The binder covers a largely helical surface on a DUF7344 domain-containing protein from Natronolimnobius. Nonpolar side chains along a target helix and the loop after it form the middle of this patch, with charged and polar groups around the rim. The binder, a minibinder of 89 residues, lays its first and third helices across it.

Target: MNNQYGSIEDLEQATLDESIDDVLRLLAQPYVRTTIRTLYSRPDTTVEQIAVVTAGSVAVTDDHITTKEEFDEIQLHLYHATLPRLERYGWIDFDYEADTVTETGIPDPIYAFLGVDMDE

Starting design: NPIEDVEERFFELQKAFGKLAQTAPEEDDERVEQLFELIEQLEDLIEELEELLEEEEGESEEEREEYRFLARLLRVMIRFLKRALKRRR

Predicted structure:
């Protein structure tokens, strides 16, 4: 249903050094999707700003306000799992001492798959 | 109930922020006006939260911590939006 913005074949071509199963597994994670969408809008941002965007998306899905415990959990997941993994793909530069995140190589088909346009 | 009212306003602003923050940056006049309007609403709610924190009447420490947390998030949202006004892609 939500695949109408891009095809799996486009993803396969864009993720040359990665298996498509691993990429799909990565994109299945909500925090990965909100991180990538945040970077589309703001290619140089901070962990806290990504966390606030992620909390907004989760709050809509969960239909309740984000608690401090939930926000802290989002930040920990970004810090220890989401951002390091995206950096391993060569897609971002994560400076965990400065808490900055910079988009460095997210392929256009990834953005298209997530429903963001490169040129609006 | 003042905390429920604040939470409702925060929730609406949180949703509006999440949508704007994940939308492609079109820097036409309508987009800029939307950013300024949202920033103003975020600042208004911060001011209300700060007034509630100063009153201390009828508030538990847990309620006060929630107000501080919400104000912190609102400030991060504002910082994000103000950077969007400066940046170009």

All structures and binding outcomes here come from computational prediction, not from measurement. Each variant is built on and compared with the working design, the best so far, and mutations are always in the binder.

## A21M/E26N

A21, in helix 1, touches target V53 and makes a backbone hydrogen bond to target S41, while loop residue E26 has no stable partner. The modelled interaction is essentially unchanged, so the starting design stays. M21 keeps V53 but loses the hydrogen bond, and small gains and losses elsewhere may cancel.

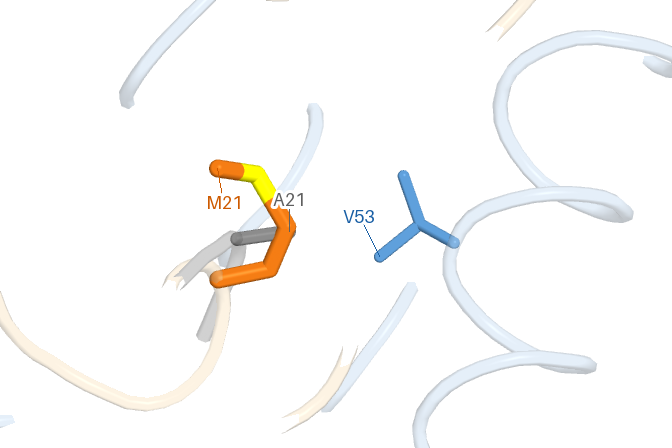
A21M by target V53, old binder superposed on the new pose, with the old side chain gray, the new orange and target residues blue. In every panel, a dashed line is a polar contact in that particular model; only those that persist from model to model count as bonds in the text.

## F11W/Q22K

In helix 1, F11 rests against target A59, D63 and H64, and Q22 against target R37 and V53. The calculation strongly disfavors this variant. It cannot be placed reliably on the target. Tryptophan may be too bulky, or lysine unwelcome near R37, but the effects cannot be separated.

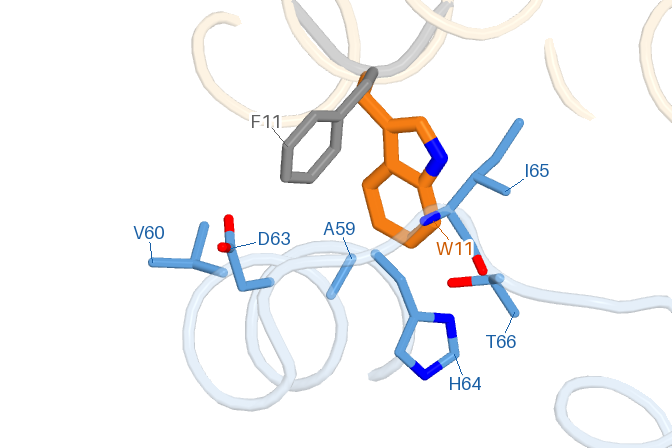
F11W with target A59, V60 and D63 to T66, the variant superposed on the earlier pose.

## L73M

L73, in helix 3, meets the ring of target F71. With methionine the modelled interaction gets stronger, and this becomes the working design. The partner is still F71, so the contacts alone do not explain the gain; a flexible, unbranched side chain may fit the ring better.

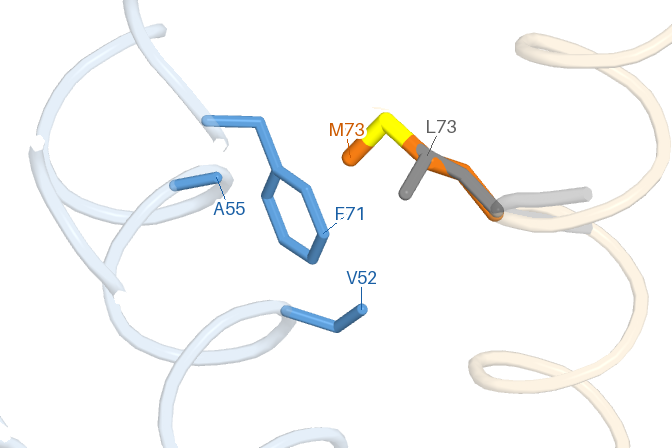
L73M with target V52, A55 and F71.

## E7R/F80I

E7, in helix 1, lies against target I65. F80, in helix 3, touches target R42, Q49 and V53, with a backbone hydrogen bond to R42. This variant is predicted to bind more tightly, and both mutations join L73M in the working design. R7 still meets I65, and I80 retains everything but V53. Reversing a negative charge may suit this acidic target, or isoleucine may fit better; neither can be credited alone.

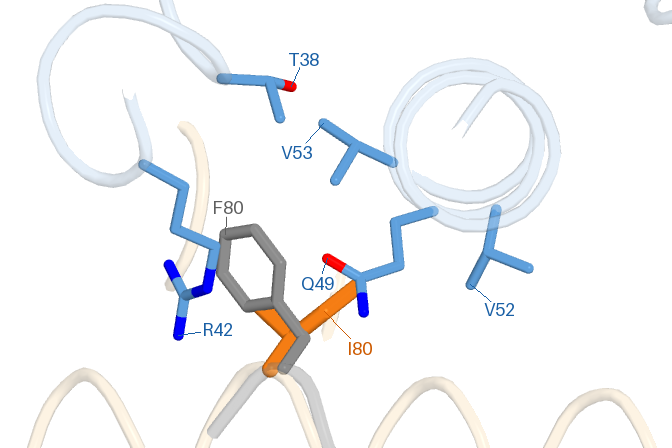
F80I with target T38, R42, Q49, V52 and V53.

## Q14T

Q14, in helix 1, touches target A59 and hydrogen-bonds to target T66, including its backbone. The modelled interaction becomes much weaker. T14 keeps A59 but loses the bonds to T66, and binder R7 leaves target I65. Threonine is polar too, but probably too short to reach and anchor this loop.

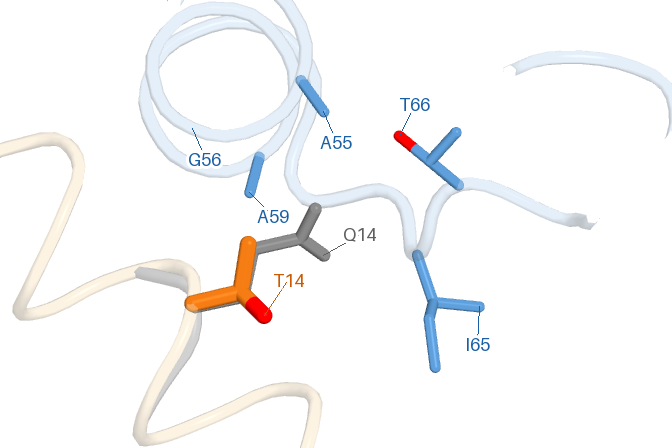
Q14T with target A55, G56, A59, I65 and T66.

## V76K/L81A

In helix 3, V76 sits among target E48, Q49 and V52, while L81 only grazes target R42. The pair is predicted to bind more weakly. K76 forms a salt bridge with E48, but binder R72 loses its own, and binder M77 parts from V52. A81 has no lasting contact. The lysine apparently displaces an existing charge pair, though either mutation could contribute.

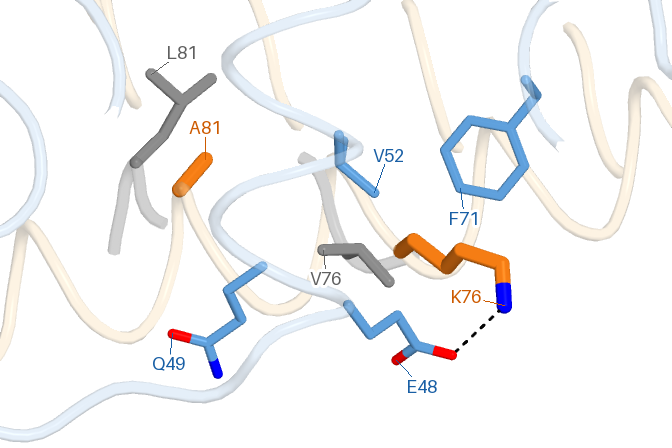
V76K/L81A, shown with target E48, Q49, V52 and F71.

## V76K

Here only V76 changes, at its site beside target E48, Q49 and V52. The calculation disfavors this variant too. The same exchange of salt bridges and loss of M77's contact appear without L81A. A compact nonpolar group next to V52 seems worth more than a rival partner for E48.

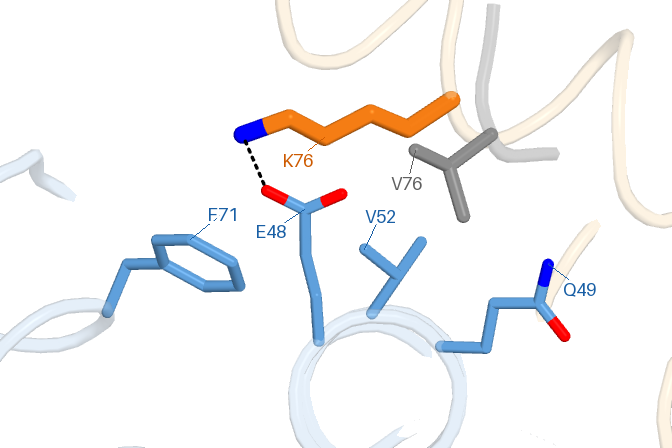
V76K with target E48, Q49, V52 and F71.

## F11H/R87A

F11 now lies along target D63, H64 and I65, and R87, in the binder's tail, has no regular partner. Predicted binding holds about level, and the working design stays. H11 preserves these contacts and adds hydrogen bonds to D63 and the H64 backbone, while binder I80 loses its bond to target R42. A polar ring of similar size can apparently stand in for phenylalanine.

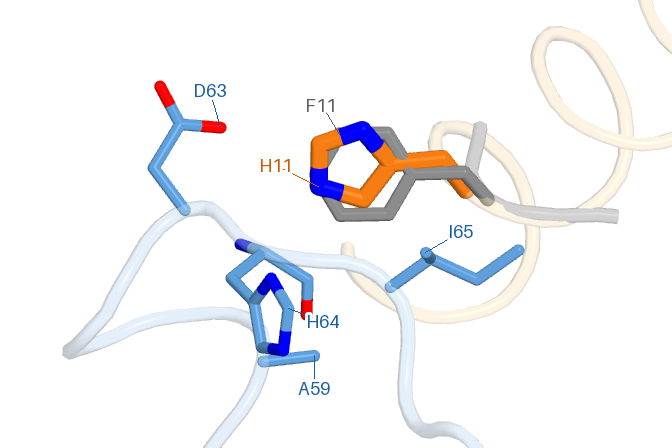
F11H with target A59, D63, H64 and I65.

## F11G/Q14R

These positions hold the same target loop, F11 at D63 to I65 and Q14 at T66. The variant is heavily disfavored by the calculation. No dependable binding arrangement emerges. Glycine removes the ring and can destabilize a helix, while arginine may not reproduce glutamine's hydrogen bonds; either could be responsible.

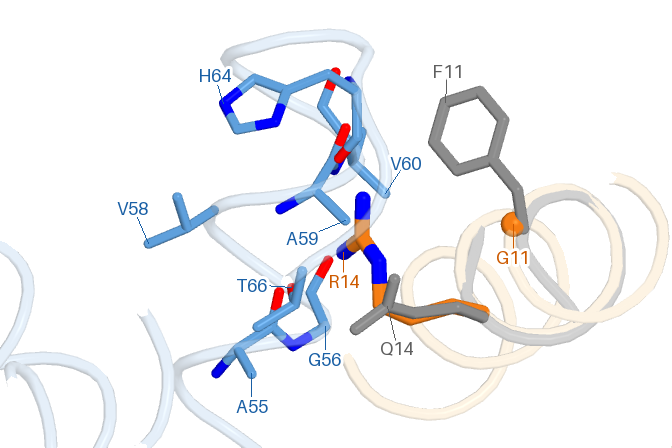
F11G/Q14R with target residues including A59, H64 and T66, the variant superposed on the earlier pose.

## P25I/M73R

P25, in a binder loop, makes no persistent contact in the working design, and M73 rests on target F71. Much weaker binding is predicted. I25 finds no partner. R73 still touches F71 and bonds to the target T66 backbone, but binder Q14 loses its bonds to T66 and R7 leaves target I65. Arginine plausibly disrupts the Q14 anchor, although a loop effect is not excluded.

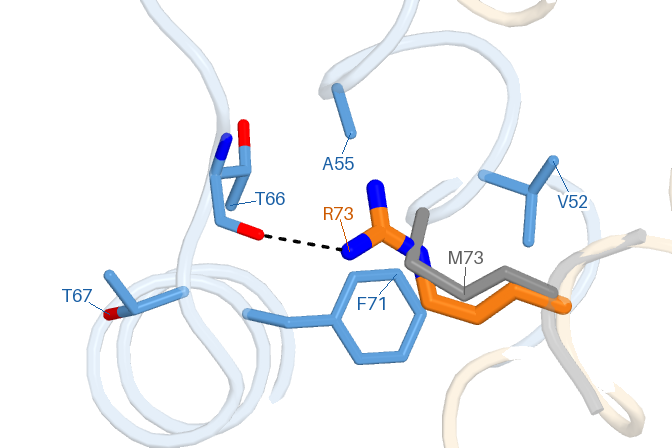
M73R with target V52, A55, T66, T67 and F71.

## P25L

P25, with no consistent target partner, is now mutated alone. The calculation shows no real preference, and proline stays. L25 also remains unengaged. Tolerance of leucine suggests that M73R caused the preceding loss, though isoleucine was not tested alone.

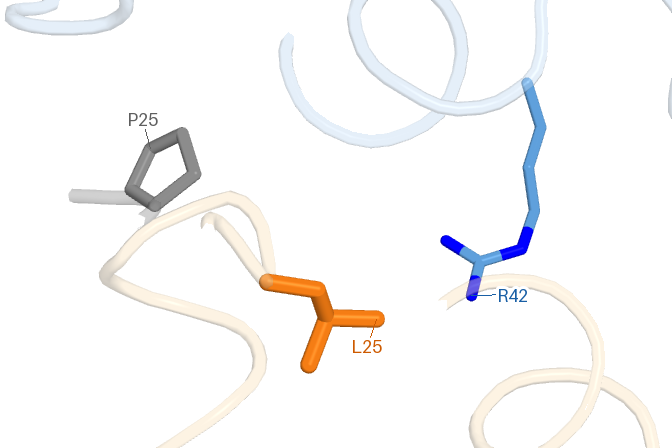
P25L near target R42, old binder superposed on the new pose.

## F17M/M77W

F17, in helix 1, covers target V52 and V53, and M77, in helix 3, also meets V52. The modelled interaction weakens sharply. M17 holds neither valine, W77 keeps V52, and binder K15 loses a salt bridge to target D63. Lost nonpolar cover is a likely cause, but crowding by tryptophan is also possible.

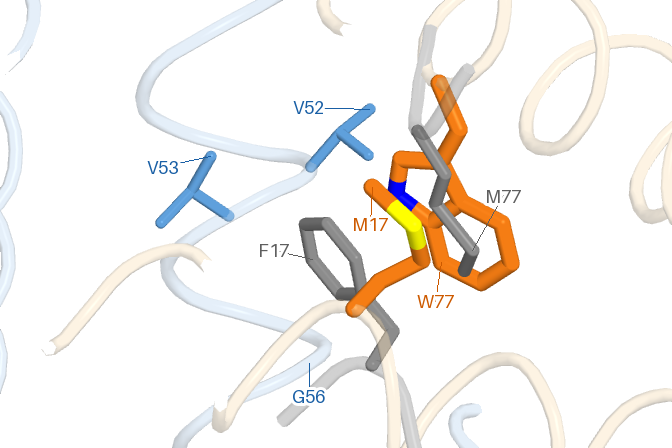
F17M/M77W with target V52, V53 and G56.

## R87A

R87 has no fixed partner on the target. With alanine alone, predicted binding stays much the same, and the mutation is not kept. A87 makes no stable contact either, which suggests that the earlier neutral pair was not hiding a large effect of F11H.

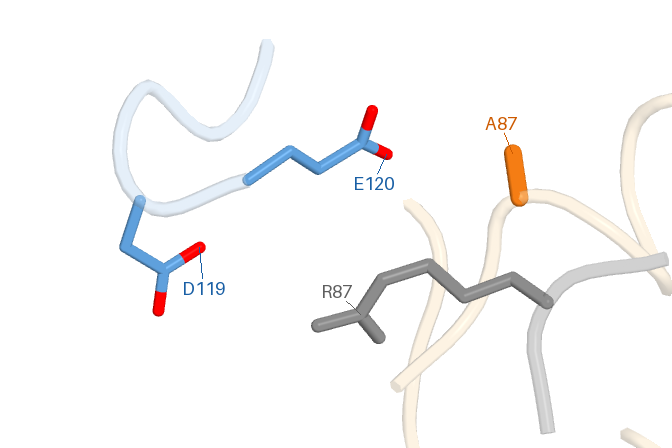
R87A with target D119 and E120.

## R83E

R83, in helix 3, touches target R42, bringing like charges together. Reversing the charge leaves the modelled interaction about as strong, so arginine remains. E83 does form a salt bridge with R42, but at the rim, competition from water may leave it worth little.

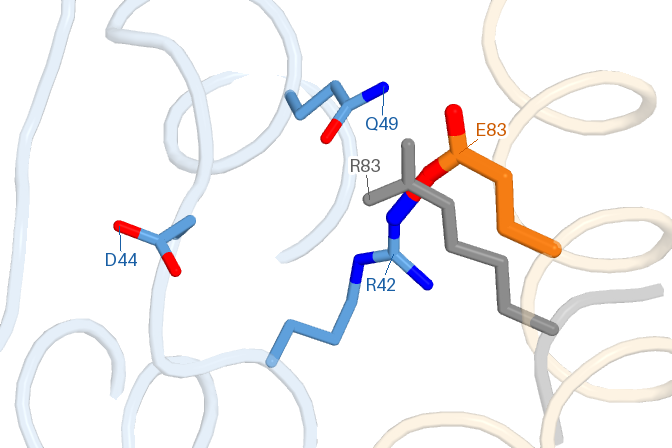
R83E with target R42, D44 and Q49.

## R7M

R7 lies against target I65. The calculation disfavors methionine here. M7 still reaches I65, so the contacts do not account for the loss. Arginine's charge may help near the acidic target, which would also fit the earlier gain from E7R/F80I.

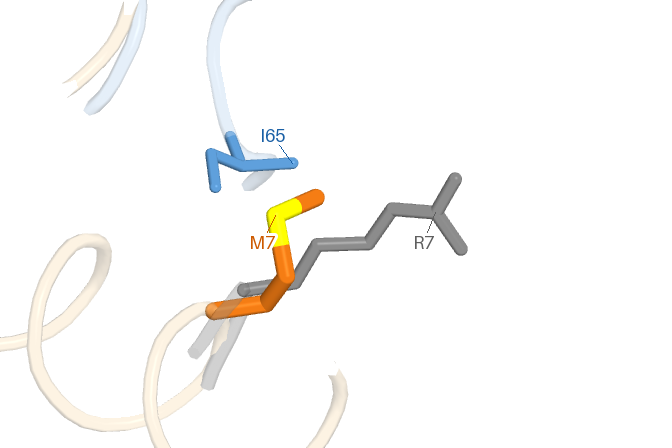
R7M with target I65.

## E27I/V76K

Loop residue E27 has no enduring target contact, and V76 adjoins target E48, Q49 and V52. The modelled interaction gets weaker. I27 gains no partner, while K76 again takes E48 from binder R72 and binder M77 loses V52. The result resembles V76K alone, with no sign of rescue.

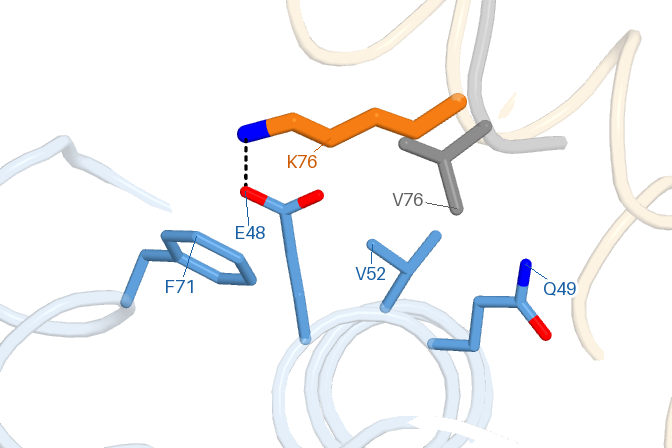
V76K with target E48, Q49, V52 and F71.

## The design and its interface

The best design overall carries E7R/L73M/F80I. It is predicted to bind much more tightly than the start, with a confidently modelled interface.

Final design: NPIEDVRERFFELQKAFGKLAQTAPEEDDERVEQLFELIEQLEDLIEELEELLEEEEGESEEEREEYRFLARMLRVMIRILKRALKRRR

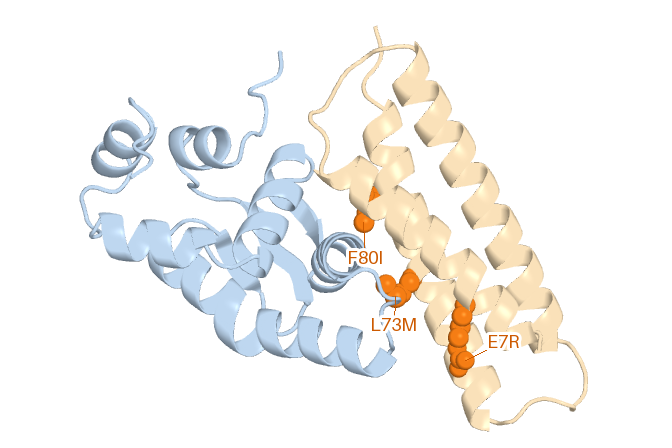
The final complex, target pale blue and binder pale orange, with side chains that differ from the start as orange spheres.

The predictions favor nonpolar cover for the middle of this surface: binder F17, V76 and M77 over target V52 and V53, and methionine rather than leucine at binder 73 against target F71. At the target loop, they favor binder Q14 hydrogen-bonding to T66, a ring such as phenylalanine or histidine at binder 11, and arginine at binder 7 beside I65. Binder R72 pairs with target E48, and isoleucine is accommodated at binder 80 near target R42 and Q49.

The changes to avoid in the binder are shortening 14 to threonine, putting lysine at 76 and, probably, arginine at 73. F11W/Q22K, F11G/Q14R and F17M/M77W are strongly disfavored as pairs, with individual blame unresolved. The single mutations at binder 25, 83 and 87 matter little, and a new salt bridge brings no predicted gain when it sits at the rim or displaces an existing one.